Student: The target is phage repressor protein CI from Escherichia coli: MEVEKYLLSDGALQKDGFYIFDKGFLPSTFKKPFVITDNNSEFICDKEFDDIRDGKWVISIDGEITIRDITRLPGGRIFVEGGNRAFECKIEDIEIIGKIISLTVKYVK

The starting nanobody, numbered sequentially, is: QVQLVESGGGLVQPGRSLRLSCAASGYTFRIVKMAWYRQAPGKQRELVASIVEGTLIIYADSVKGRFTISRDNGKNTVYLQMNSLKPEDTAVYYCNVKSRGYWGQGTQVTVSS

A model of the two together, with the target as the first chain:
């Protein structure tokens, strides 16, 4: 199956071709997959997701697209990690772009 | 605060086309994700299409292949080209920035013989 790939660079996504996966390779729980390449890592993501939950997500913070670890907190808040400093905010303070369902360390060209 | 203004709705016959546009203003940060939703009488508002950066695009299954979302990366105007319109596409169409934060007033699309 053909899956669109995007390069994440400088807080922005750029279309970067496709991967072709064997049907048995992708996680059985995906619905609308896409791939993000970030440095030497590749993330298999899903465009279709339920409400934000604990896990790794593609989000936008004030116009910067980034990948972060999210922990749900009481009161509609989240704890955001994976940047220079961790912080807490309301779910509404960010834009959710996709759920990360797999991580693969990729070769360096 | 972001303000959104939709335009381009109207009454058309089945099989015809319409083009919706939505202009955003009043923003202080780059708007990354913009979306079109629709709500038919007696139904819940549903996602029609969304676009991130002008490139990462999601369509509802019911409109895929018929509708095209687009935007200019240097501007905060989003478009929805609606081809091969069907009576079930009849709804108020809303523009959205951030899933809960900013909505337009909506533009009516009616597809009827």
């Amino acid at each position: 199956m053909e899956v669109e790939k995007y390069l994440l660079s400088d807080g922005a996504l750029q279309k970067d071709g496709f991967y072709i996966f064997d049907k048995g390779f992708l996680p059985s729980t995906f619905k609308k997959p896409f791939v993000i390449t970030d440095n030497n890592s590749e993330f298999i993501c899903d465009k279709e997701f339920d409400d934000i939950r604990d896990g790794k997500w593609v989000i936008s913070i004030d116009g910067e697209i980034t990948i972060r670890d999210i922990t749900r907190l009481p009161g509609g808040r989240i704890f955001v990690e994976g940047g220079n400093r961790a912080f807490e905010c309301k779910i509404e303070d960010i834009e959710i772009i996709g759920k990360i369902i797999s991580l693969t360390v990729k070769y360096v060209k | 605060q972001v303000q959104l203004v939709e335009s381009g709705g109207g009454l058309v016959q089945p099989g015809r086309s319409l083009r919706l546009s939505c202009a955003a203003s009043g923003y202080t940060f780059r708007i990354v994700k913009m979306a079109w939703y629709r709500q038919a009488p007696g139904k819940q508002r549903e996602l029609v299409a969304s676009i991130v950066e002008g490139t990462l695009i999601i369509y509802a299954d019911s409109v895929k292949g018929r509708f095209t979302i687009s935007r200019d990366n240097g501007k905060n105007t989003v478009y929805l080209q609606m081809n091969s319109l069907k009576p079930e596409d009849t709804a108020v169409y809303y523009c959205n920035v951030k899933s809960r934060g900013y909505w337009g007033q909506g533009t009516q699309v009616t597809v009827s013989s």

All structures and binding outcomes here are predictions, with no measurements behind them.

What does E53L+L56I do?

Tutor: It ranks worse than the start. In the nanobody's CDR2, E53 lies against target A12 and I65, while leucine keeps only I65. I56 retains the contacts with target Y6, F34 and K47 and adds L13, but binder Y59 loses its backbone hydrogen bond to target K32. The losses may outweigh the gain.

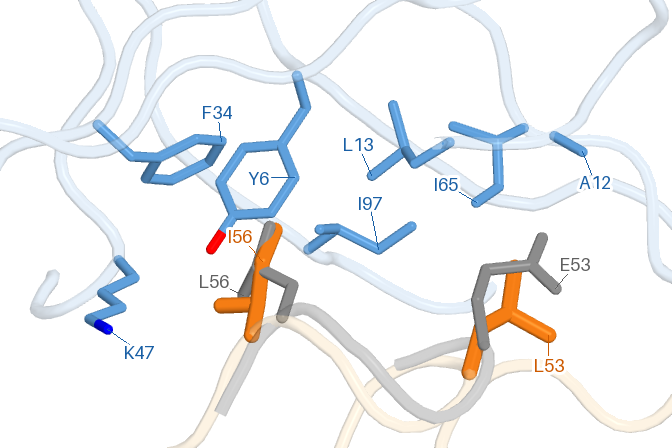
E53L+L56I near target Y6, A12, F34 and I65, with old side chains gray, new ones orange and target residues blue. Here and below, any dashes link polar atoms that lie close in one sampled model; some don't hold up in repeat predictions, and the text doesn't count them.

Student: What about F29R+V52F+T55L?

Tutor: The modelled interface deteriorates sharply, and no reliable pose emerges. In the starting design, F29 in CDR1 touches target D62, while V52 and T55 in CDR2 meet target I97 and Y6. Phenylalanine may be too bulky at 52, though nothing isolates it.

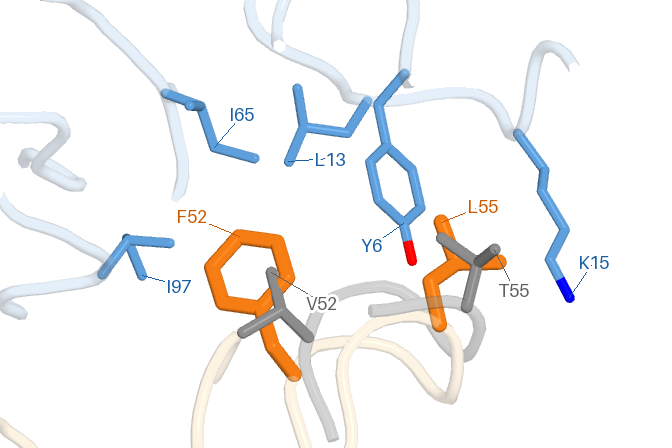
V52F+T55L beside target Y6, L13 and I97.

Student: And V52K+L56R+S99T?

Tutor: This mutant ranks far worse, with its placement uncertain. It puts positive charges where valine meets target I97 and leucine meets target Y6, F34 and K47, a plausible mismatch for a largely hydrophobic surface. The original S99, in CDR3, only grazes target E95.

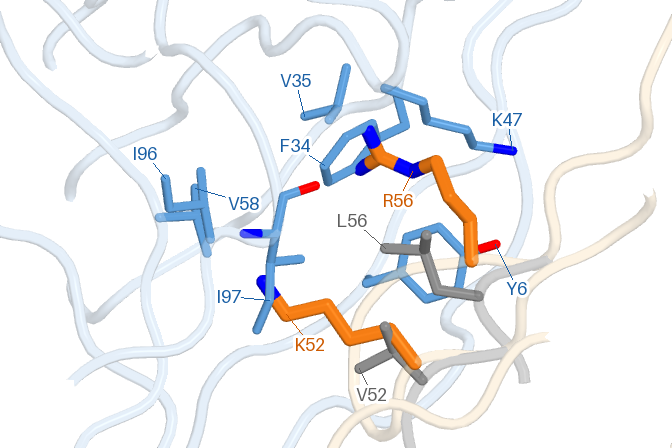
L56R+V52K overlaid on the starting pose, near target Y6, F34, K47 and I97.

Student: How does F29M+E53I+R100N fare?

Tutor: It is predicted to weaken binding greatly. The replacements remove R100's salt bridge to target E92 and alter the side chains facing target D62, A12 and I65. Without a dependable pose, the cause remains open.

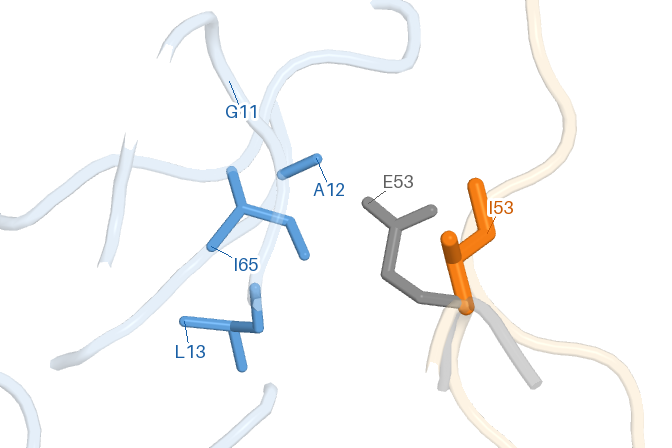
E53I beside target A12, L13 and I65.

Student: What happens with V32T+V52F?

Tutor: It ranks far worse, and the nanobody has no convincing placement. V32 in CDR1 originally nestles against target S60, G63 and I65. Threonine is similar in size but more polar. V52F appears in another large setback, which makes crowding near target I97 a reasonable suspicion.

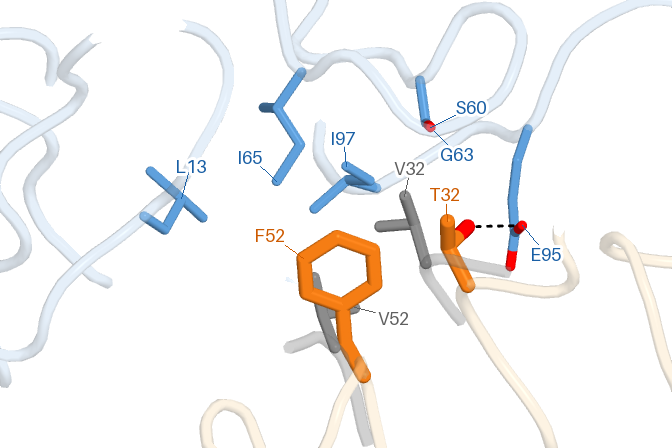
V32T+V52F near target S60, G63, I65 and I97.

Student: And K33Y+I57G+K98R?

Tutor: The modelled interface deteriorates badly, leaving no trustworthy pose. Both original lysines lie against target E95, where positive charge should suit, and K33 hydrogen-bonds to the target's I96 backbone. I57's backbone bonds to target K47, and glycine might loosen that segment.

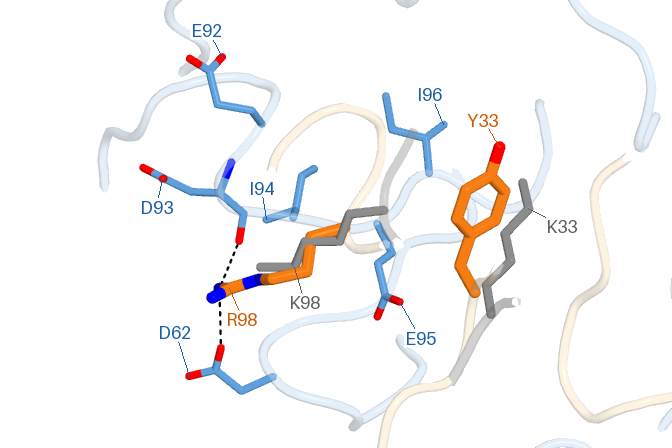
K98R+K33Y near target D93, E95 and I96.

Student: What does S99N+G101I do?

Tutor: It is predicted to strengthen binding and becomes the best design so far. In CDR3, S99 only brushes target E95, whereas the longer asparagine rests against E95 and I96 and hydrogen-bonds to the I96 backbone. G101 has no consistent contact, but isoleucine reaches target E92. Binder V32 also gains a backbone hydrogen bond to E95, and binder K98 bonds to the target's D93 backbone. Both replacements probably fill unused space, though their contributions cannot be separated.

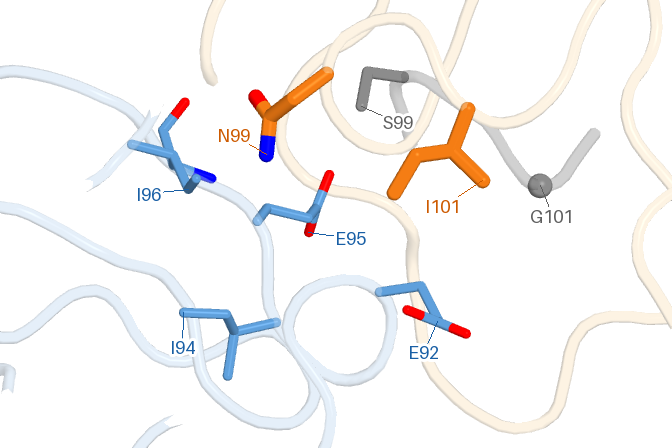
S99N+G101I beside target E92, E95 and I96.

Student: Building on that, what about R30I+V52I+Y59F?

Tutor: It ranks far worse. R30 in CDR1 hydrogen-bonds to the target's G63 backbone, while isoleucine merely leans on D62 and G63. I52 still meets target I97, and F59 gains a backbone bond to target K32. However, binder F29 loses target D62, and binder K33 loses its bond to I96, suggesting that CDR1 sits less well.

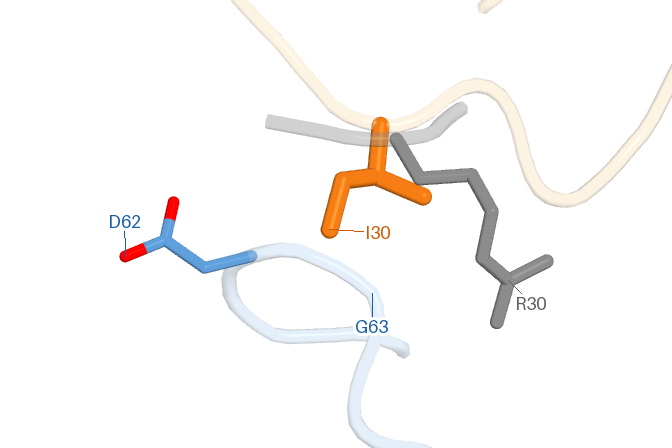
R30I beside target D62 and G63.

Student: And V32P+L56V+N99V?

Tutor: A large weakening of binding is predicted, with no credible pose. Proline lacks the backbone NH that V32 could offer target E95. Valine at 99 cannot reproduce asparagine's side-chain bond to target I96, and at 56 it has less reach toward target Y6 and F34. Any of these could matter.

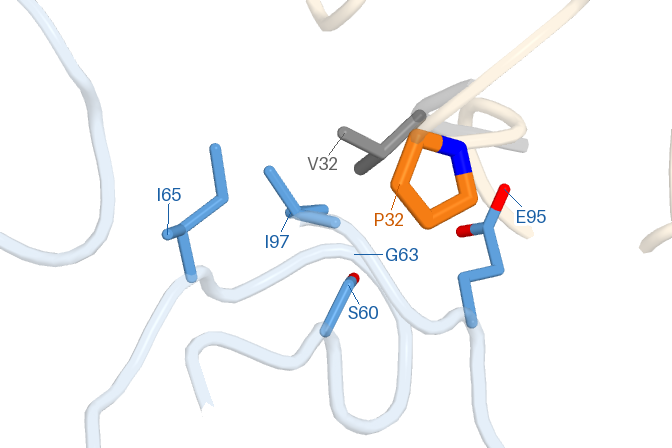
V32P overlaid on the earlier design's pose, near target S60, I65 and E95.

Student: How does R30L+E53K+I57V compare?

Tutor: It ranks worse than the best design so far. L30 loses the bond to target G63 and scarcely reaches the surface. K53 gives up target A12 but keeps I65 and bonds to the G11 and G63 backbones. V57 preserves the backbone bond to target K47, and binder R100 gains a salt bridge to target D51. The new bonds apparently fail to compensate.

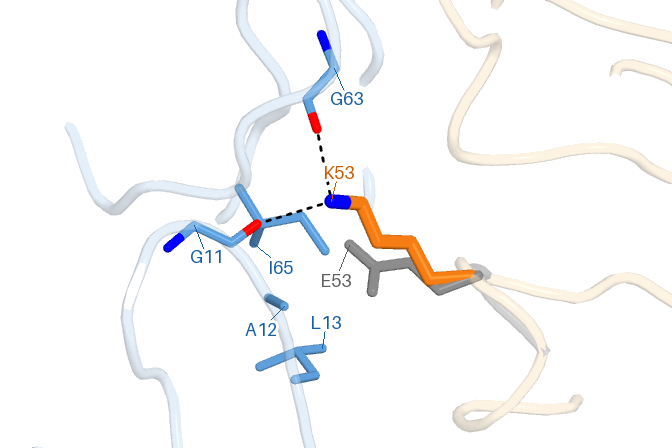
E53K near target G11, A12, G63 and I65.

Student: What about R30K+K98G?

Tutor: This is predicted to impair binding. K30 touches target G63 without arginine's hydrogen bond, so charge alone seems insufficient. Glycine loses K98's bonds to the target's E92 and D93 backbones and its contact with E95. Binder R100 again pairs with target D51, without rescuing the mutant.

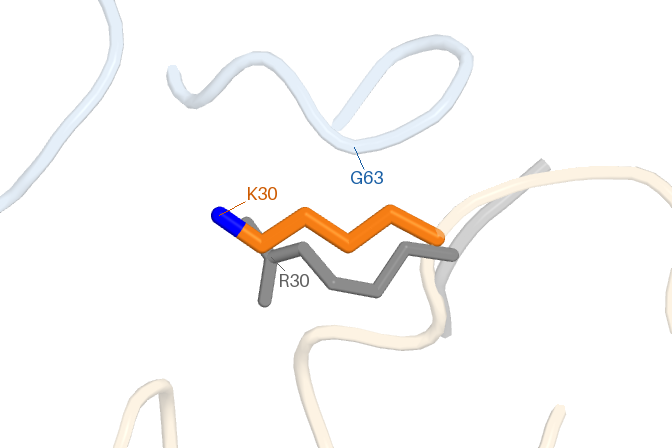
R30K beside target G63.

Student: And I31S+Y59D+K98Y?

Tutor: It ranks about the same, so the best design so far stays. S31 hydrogen-bonds to target E95, which isoleucine only skims, and D59 gains a backbone bond to target K32. Y98 loses the bond to target E92 but keeps the one to D93 and lies along D93, I94 and E95. Binder K33 gains target I97, while binder F29 loses D62. These exchanges seem to balance.

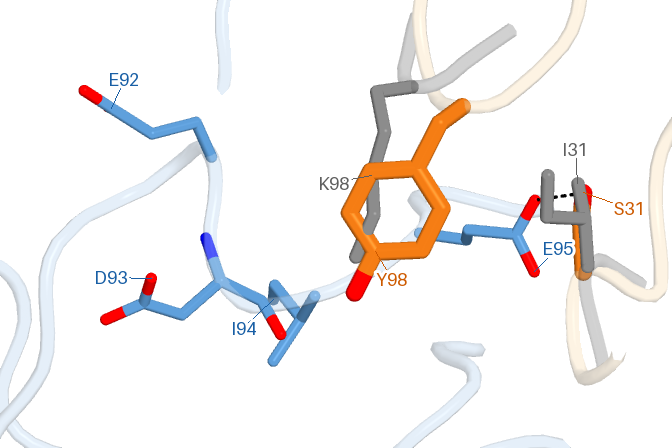
K98Y+I31S near target E92, D93, I94 and E95.

Student: What comes of F29R+L56Y+K98R?

Tutor: It ranks far worse. R29 turns the contact with target D62 into a salt bridge. Y56 keeps leucine's partners and adds contact and a backbone-directed hydrogen bond with target I97, which binder K33 also touches. R98 keeps only the bond to target D93, and binder E53 loses target A12. These contacts do not readily explain so large a drop.

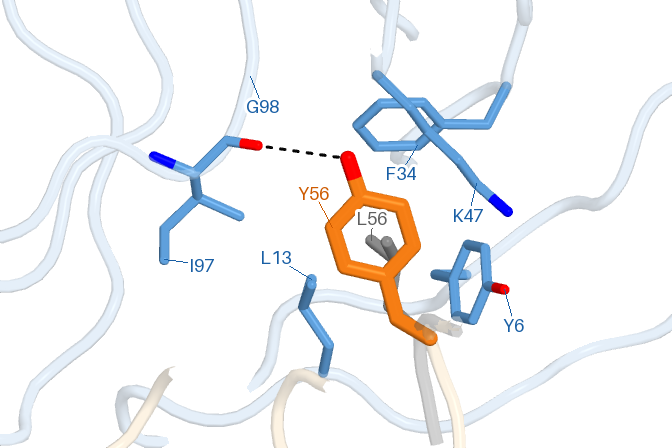
L56Y among target Y6, F34, K47 and I97.

Student: And R30M+V52I+I58A?

Tutor: The modelled interface deteriorates greatly. M30 loses the bond to target G63, and the short A58 keeps target K32 but no longer reaches K47. I52 still touches target I97, yet binder K33 loses its bond to I96, as in the other V52I mutant. Extra bulk at 52 might shift the fit. New contacts from binder K98 to target I94 and binder N99 to target F49 do not offset this.

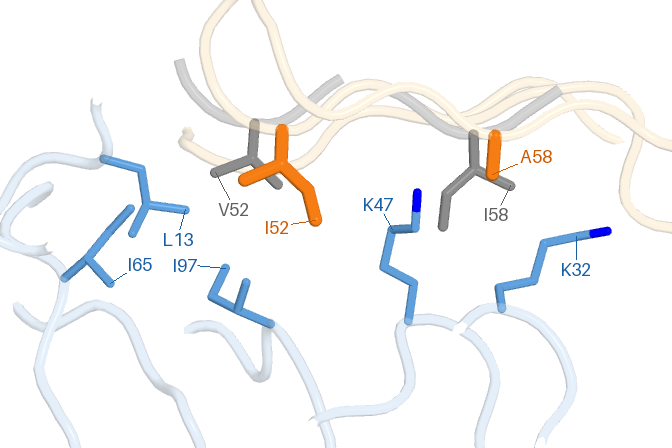
V52I+I58A near target K32, K47 and I97.

Student: What does F29H+E53V do?

Tutor: It is predicted to weaken binding. Histidine keeps the contact with target D62, but V53 loses target A12 and hardly reaches I65, probably being too short. Binder R30 also loses its bond to target G63, although binder R100 pairs with target D51.

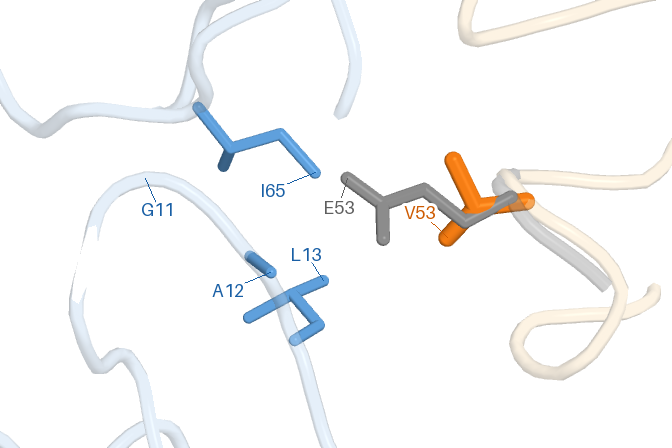
E53V beside target A12 and I65.

Student: And V32T+I58L+Y59L?

Tutor: The modelled interface improves, making this the best design so far. T32 keeps valine's contacts with target S60 and I65 and its backbone bond to E95. It gives up G63 but adds hydrogen bonds to S60 and E95, so a hydroxyl seems to suit this partly polar site. That further implicates V52F in the earlier V32T mutant. L58 still meets target K32 and K47, and L59, like tyrosine, only grazes K32. Binder K33 gains target I97, and framework D61 forms a salt bridge with target K32. The credit belongs to the combination.

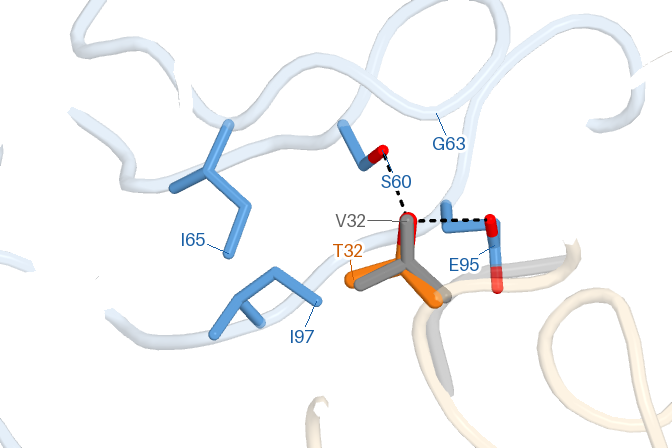
V32T beside target S60, I65 and E95.

Student: Which design is best overall, and what does this target want?

Tutor: The design carrying V32T+I58L+Y59L+S99N+G101I ranks far better than the start, with a confidently predicted interface: QVQLVESGGGLVQPGRSLRLSCAASGYTFRITKMAWYRQAPGKQRELVASIVEGTLILLADSVKGRFTISRDNGKNTVYLQMNSLKPEDTAVYYCNVKNRIYWGQGTQVTVSS

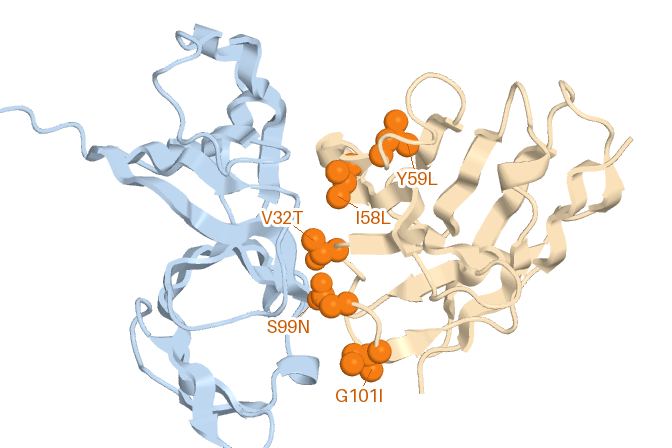
The final complex, with the target pale blue, the binder pale orange and side chains changed from the start shown as orange spheres.

The predictions favor hydrogen bonding along the target's stretch from E92 to I96. That means a small hydroxyl-bearing residue at binder position 32, also reaching target S60, lysine at 33, asparagine at 99, and a substantial side chain at 98, either lysine or, in one combination, tyrosine. Isoleucine at 101 covers target E92.

In CDR2, they favor compact valine at 52 against target I97, glutamate at 53 along A12, L13 and I65, and leucine at 56 against Y6, F34 and K47. The backbone at 57 bonds to target K47, leucine at 58 spans K32 and K47, and framework D61 pairs with K32.

They disfavor larger or charged residues at 52, proline at 32, glycine or arginine at 98, and replacing E53, L56 or R30, although R30's bond is absent from the final interface. These replacements all come in combinations, so each warning is tentative, and an added salt bridge alone is no assurance of stronger predicted binding.